# An antibody Fv against a bacterial DUF2778 protein

An arginine that follows two aspartates in a loop distinguishes this site on a bacterial DUF2778 domain-containing protein. Helical and strand residues make up much of the rest. All structures and binding changes described here came from prediction, and none was measured in the laboratory.

Target: MIYSQSTGILKKDNGEILGQGYSGHGVGKNNPEMQSVKNVGPIPEGNYQLGKPFNSDHTGDYSIPLIPDPENEMYGRSQFLCHGDDREHPGEASLGCIIQSRLVRQTMIACGERLKVTK

Starting Fv: VH: EVQLQQSGPGLVKPSQTLSLTCAISGDSVNSQYTYWNWIRQSPSRGLEWLGRTFKILRWYNDYAVSVKSRITINPDTSKNQFSLQLNSVTPEDTAVYYCARIRDDPSDEDAEPALDVWGQGTMVTVSS VL: QAVVTQPASVSGSPGQSITISCTGTSSDVRLLDSVSWYQQHPGKAPKLIIYEVSKRASGISYRFSGSKSGNTASLTISGLQAEDEANYYCSSHVFGISFGGGTKVTVL

Predicted starting complex, target first:
């Protein structure tokens, strides 16, 4: 699976679009040039392993850990997830986590264990 | 209230193009997180998803592998509708054709992320 | 490609409860994490009744309920009425849209 920082599009390796979301906050939302900025930029470029989904009082049900490969440049940033949006403040739920709908998150887990983040 | 109204011919000759239109009221064809689908139903294959169109920064299409070489789905924002074209039809393409909507908003966990609104259906017969 | 199966028919008497099964053909239970149910009367378009396994669509009677156990999703119709006589389709949405073969419900 491939996630685009600039468009928020998630797709299969074959190009089939799974959904649209976002990553990052304020001026960093969907902005690849800010990926090094903690709590502002999108999830950094690189390769990730999907972890087991879990329920969180903070990020909601069906939160997916995004585990960076050792080769990724993470800029000292950590603790990335894919989770749902804020109902009361849509578009504002990410400090670097990927936001996707529940159906898209369920489909991500069913499709595979690997995520590539690109610009 | 969202409603989908279909139009198009019910009889198409083999090797010609099947062409249908789905008009939208109560929603916009370019609405965010919204996917516009075509489905068909026949006794031999049951319900079969054919493809969809949707807008993110630009228009995208996804098509079922079985029809990918013959199908086109186009939006028309000025008329608030979307169309189906299926080229080179055979009697195997005889079916009732439906347009339908999926809305899948990440902020609305109570949204109905399924085919929640359907057109009335169009019976299309492919015969000489 | 995700595939689900349904029984061809189910029947019941007025006032009874009936259950329609939707079984994944794969042992991967994640196939059934997102299941929808559609009701179709003759000559009409399908109508969404249940989504996300157990959530009722807007305006749908509380007599309709959905559940899942293992590799099987179920639609239950309680207090069966003549108007419930229709075809019922499940669909899995996890691997894209995949429909079951449909179940004809007969009210005796």

HC and LC mark the antibody's heavy and light chains, each numbered sequentially, and unmarked residues belong to the target. Initially, HC CDR-H2 lay against Ile9, Ile17 and Gln20, HC CDR-H3 reached Asp85, Arg87 and Leu103, and the LC met helical residues from Leu103 to Ala110. Each mutant was made from the best design so far, the incumbent, and compared with it.

(1) Phenylalanine in place of HC Tyr60 was disfavored by the calculation. The CDR-H2 ring still rested on Ile9 and Ile17, although HC Leu57 left Thr7 and LC Phe95 left Ala110. Local contacts did not explain why the hydroxyl mattered.

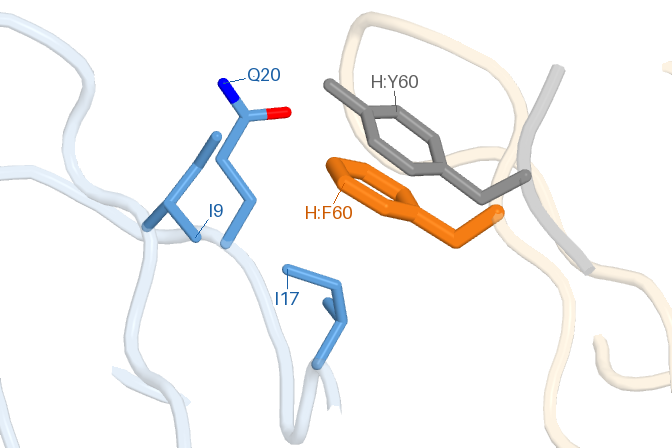
Phenylalanine in place of HC Tyr60 near Ile9, Ile17 and Gln20, with the old binder superposed on the new pose (old side chain gray, new orange, target blue). In every panel, a dashed line is a polar contact in that particular model; the description keeps to bonds found in a majority of the models.

(2) Alanine in place of LC Val94 scored below the incumbent. This CDR-L3 position lost its backbone hydrogen bond to Thr107 and only grazed the helix, while LC Phe95 lost Ala110. Valine's branched side chain probably helped seat the loop.

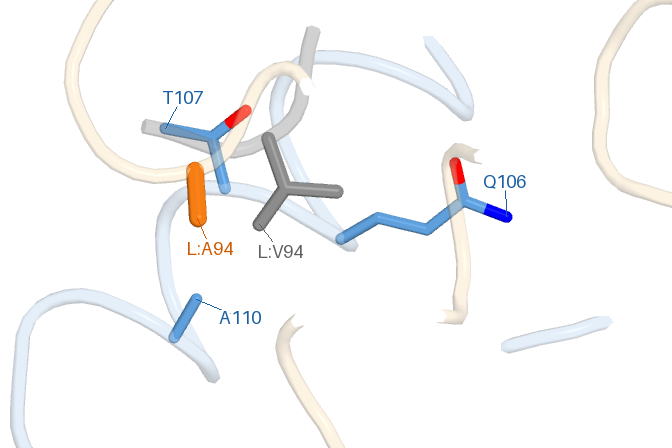
Alanine in place of LC Val94, with Gln106, Thr107 and Ala110.

(3) Glutamine in place of HC Tyr33, with tryptophan in place of LC Phe95, was predicted to be very harmful. The tyrosine had only brushed Gln20, whereas the phenylalanine had lain against Ala110. The larger indole may have crowded the helix, but no reliable pose emerged and neither mutation was isolated.

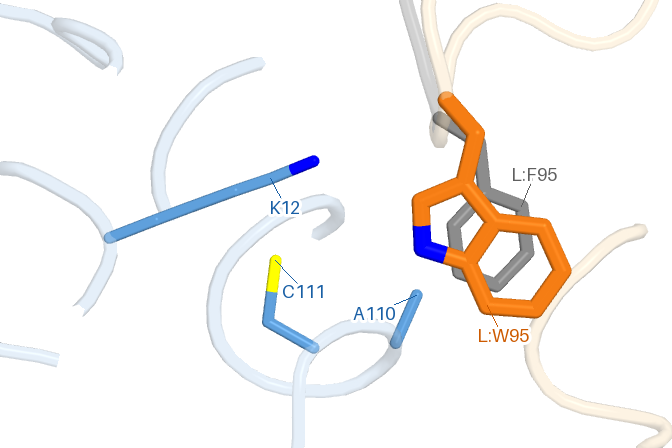
Tryptophan in place of LC Phe95, with Lys12, Ala110 and Cys111.

(4) Phenylalanine in place of HC Tyr60, with leucine in place of HC Ser107, came out far behind in the prediction. The model could not place this mutant with confidence. Since the phenylalanine alone had cost less, leucine probably added to the damage, perhaps being too bulky and nonpolar where serine had nestled against Asp85 and Pro90.

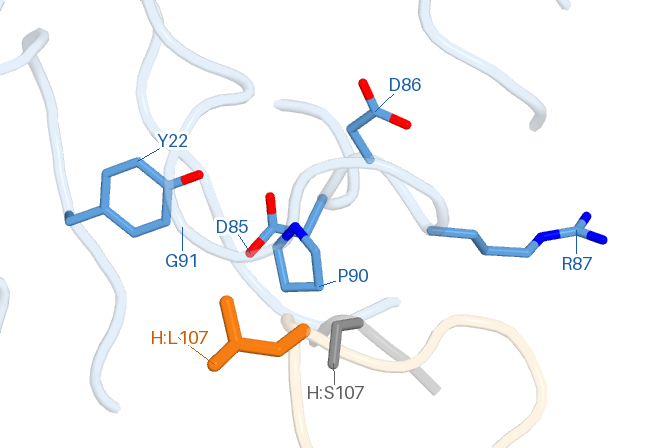
Leucine in place of HC Ser107, with Asp85, Arg87 and Pro90 among the surrounding residues.

(5) Asparagine in place of HC Tyr35, with isoleucine in place of LC Arg30, gave a much poorer predicted binder. The tyrosine had scarcely reached Gly19. The CDR-L1 arginine had touched Ile109 and Ala110 and hydrogen-bonded to the Ile109 backbone, a bond no isoleucine side chain can make. With the pose uncertain and both positions changed, the cause remained open.

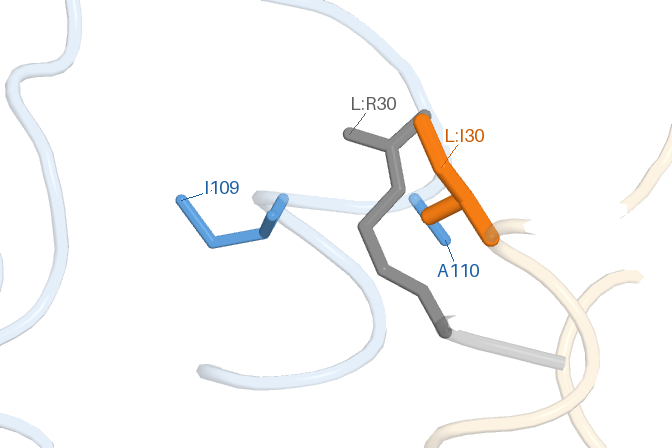
Isoleucine in place of LC Arg30, with Ile109 and Ala110.

(6) Serine in place of HC Asp110 was predicted to be harmless, but brought no gain and was not kept. The salt bridge to Arg87 vanished, and serine found no lasting partner. Ion pairs on flexible loops often barely repay the cost of shedding water, as may have happened here.

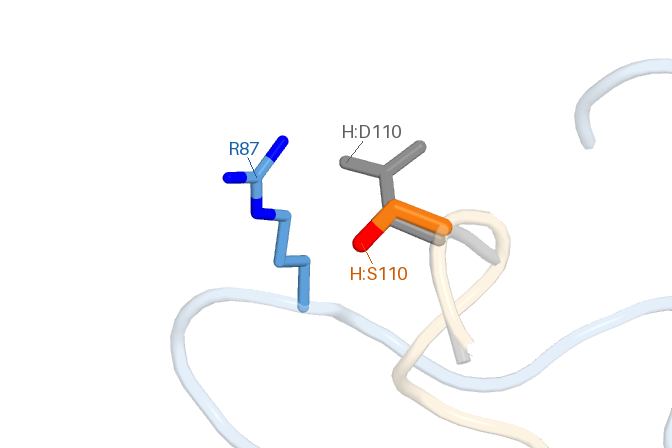
Serine in place of HC Asp110, with Arg87.

(7) Glutamine in place of HC Phe54 scored about level with the incumbent, which stayed. The ring's contact with Ile17 disappeared, as did the hydrogen bond from HC Arg52 to that residue's backbone. New contacts may have compensated: HC Leu57 reached Ile9, and HC Asp104 bonded to the Leu103 backbone.

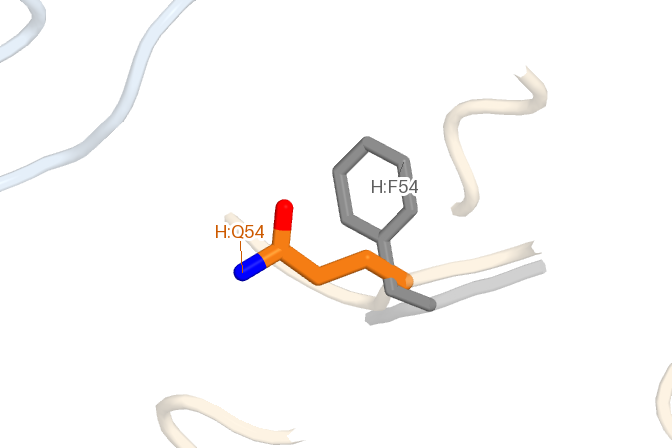
Glutamine in place of HC Phe54, with the old binder superposed on the new pose and no target residue near enough to draw.

(8) Tryptophan in place of LC Arg30 came out behind in the prediction. The indole still leaned on Ile109 but lost Ala110 and the hydrogen bond to the Ile109 backbone. Bulk seemed a poor substitute for a long, flexible hydrogen-bond donor.

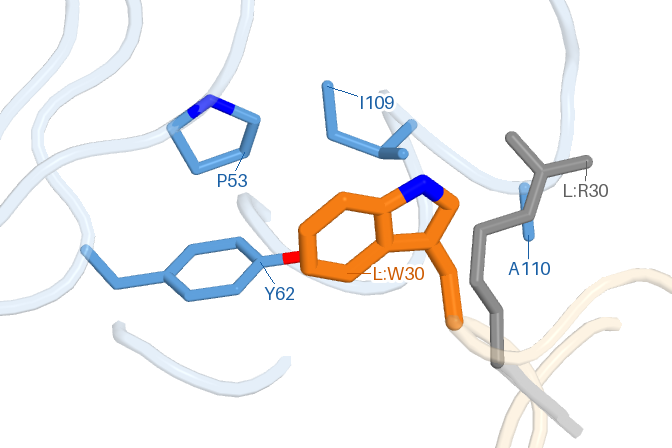
Tryptophan in place of LC Arg30, with Pro53, Tyr62, Ile109 and Ala110.

(9) Leucine in place of HC Pro113 was favored by the calculation and gave a new incumbent. Proline had touched Leu103, whereas leucine lay against Arg102, whose aliphatic stem can accommodate a nonpolar neighbor. HC Asp104 gained a hydrogen bond to the Leu103 backbone and HC Asp108 paired with Arg87, although HC Arg52 released Ile17. Removing proline's constraint may also have let CDR-H3 settle.

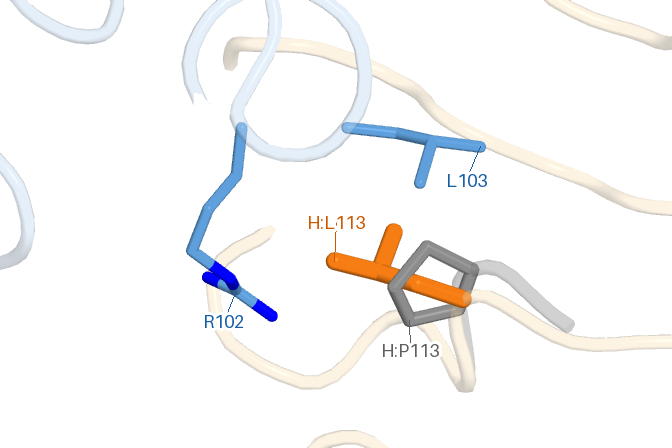
Leucine in place of HC Pro113 beside Arg102 and Leu103, with the old binder superposed on the new pose.

(10) Tyrosine in place of HC Ile56, with glutamine in place of HC Ala111, scored above the incumbent, and both were carried forward. Isoleucine had covered Ile9, Gly19 and Gln20, and tyrosine exchanged Ile9 for Ile17. Glycine, having no side chain, leaves room for a flat ring against a strand. Alanine had grazed Arg102, while glutamine held no persistent contact. Tyrosine thus seemed the likelier contributor, though it was never tested alone.

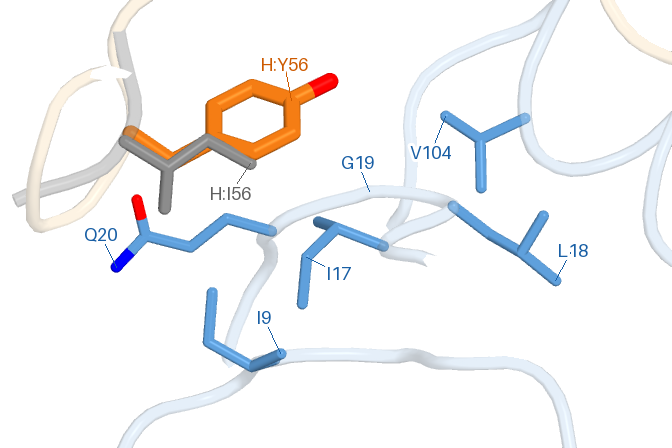
Tyrosine in place of HC Ile56, with Ile9, Ile17, Gly19 and Gln20 among its neighbors.

(11) Valine in place of HC Tyr56, with asparagine in place of HC Ser107, was a poorer predicted binder. Valine retained Gln20 but gave up Ile17 and Gly19. Asparagine preserved serine's contacts with Asp85 and Pro90, although HC Pro106 no longer pressed on Asp85. Either reduced strand coverage or a disturbed loop could have been responsible.

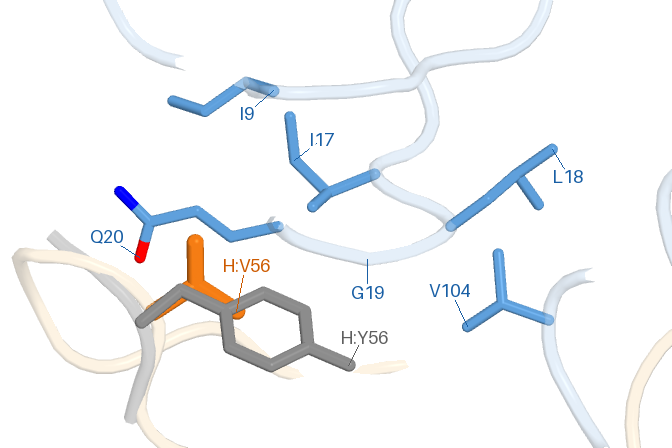
Valine in place of HC Tyr56, with Ile17, Gly19 and Gln20 among its neighbors.

(12) Asparagine in place of HC Ser107, with proline in place of LC Phe95, was disfavored by the calculation. In the incumbent, the phenyl ring spanned Lys12, Thr107, Ala110 and Cys111. Proline traded Thr107 and Ala110 for Leu18, covering less of the helix. Asparagine again kept serine's partners while HC Pro106 lost its packing on Asp85, so it may have shared the blame.

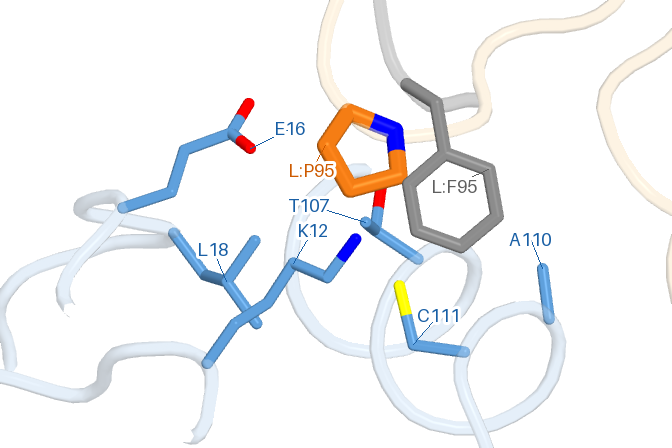
Proline in place of LC Phe95, with Lys12, Leu18, Thr107, Ala110 and Cys111 among its neighbors.

(13) Asparagine in place of HC Tyr56, with lysine in place of HC Tyr60, was predicted to be harmful. Asparagine only skimmed Gly19 and Gln20, and lysine hardly reached Ile17, on which both rings had rested. Polar side chains apparently covered this patch poorly, though their separate effects were unresolved.

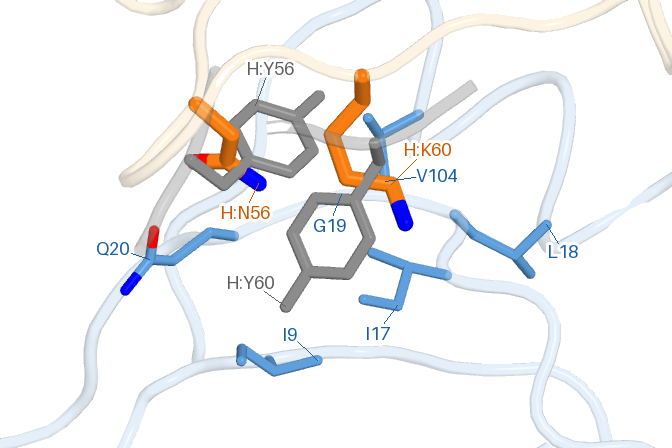
Asparagine in place of HC Tyr56 and lysine in place of HC Tyr60, near Ile17, Gly19 and Gln20.

(14) Valine in place of HC Tyr33, with lysine in place of LC Glu52, scored below the incumbent. The tyrosine's faint touch on Gln20 was lost. The CDR-L2 glutamate had formed a salt bridge with Arg102 and a hydrogen bond with Gln106, whereas lysine set a positive charge beside Arg102. Repulsion was a plausible cause, but was not isolated.

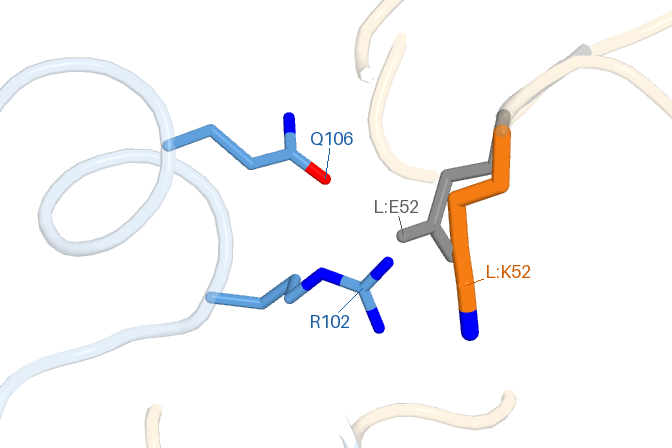
Lysine in place of LC Glu52, with Arg102 and Gln106.

The best design was mutant 10, carrying HC Tyr56, HC Gln111 and HC Leu113. It scored far above the starting Fv, and its interface was predicted with confidence.

Final Fv: VH: EVQLQQSGPGLVKPSQTLSLTCAISGDSVNSQYTYWNWIRQSPSRGLEWLGRTFKYLRWYNDYAVSVKSRITINPDTSKNQFSLQLNSVTPEDTAVYYCARIRDDPSDEDQELALDVWGQGTMVTVSS VL: QAVVTQPASVSGSPGQSITISCTGTSSDVRLLDSVSWYQQHPGKAPKLIIYEVSKRASGISYRFSGSKSGNTASLTISGLQAEDEANYYCSSHVFGISFGGGTKVTVL

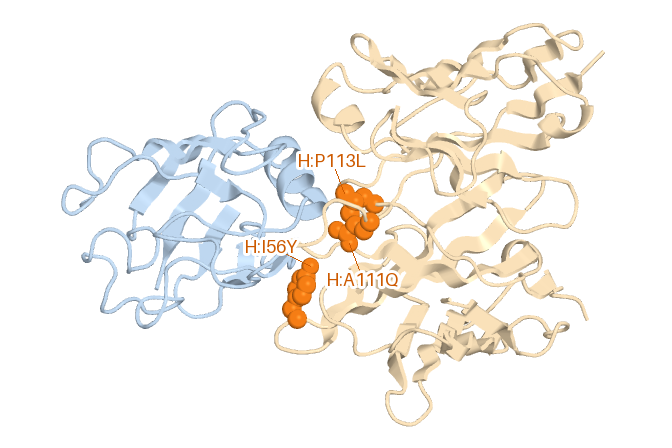
The final complex, with the target pale blue, the binder pale orange and side chains differing from the start as orange spheres.

The predictions favored tyrosines at HC 56 and HC 60 over the patch around Ile17 and Gly19. Along the helix they favored leucine at HC 113, valine and phenylalanine at LC 94 and LC 95, and arginine at LC 30 for the Ile109 backbone. HC Asp104 bonded to Ser101 and the adjoining backbone, LC Glu52 and HC Glu109 complemented Arg102, and a small serine at HC 107 appeared to suit Asp85 and Pro90.

Tryptophan at LC 30, alanine at LC 94 and phenylalanine at HC 60 were each disfavored alone. Combined mutations also cautioned against losing the CDR-H2 tyrosines, replacing LC Phe95, enlarging HC 107 or adding positive charge near Arg102. HC Phe54 and the salt bridge from HC Asp110 to the conspicuous Arg87 each appeared dispensable in the starting Fv.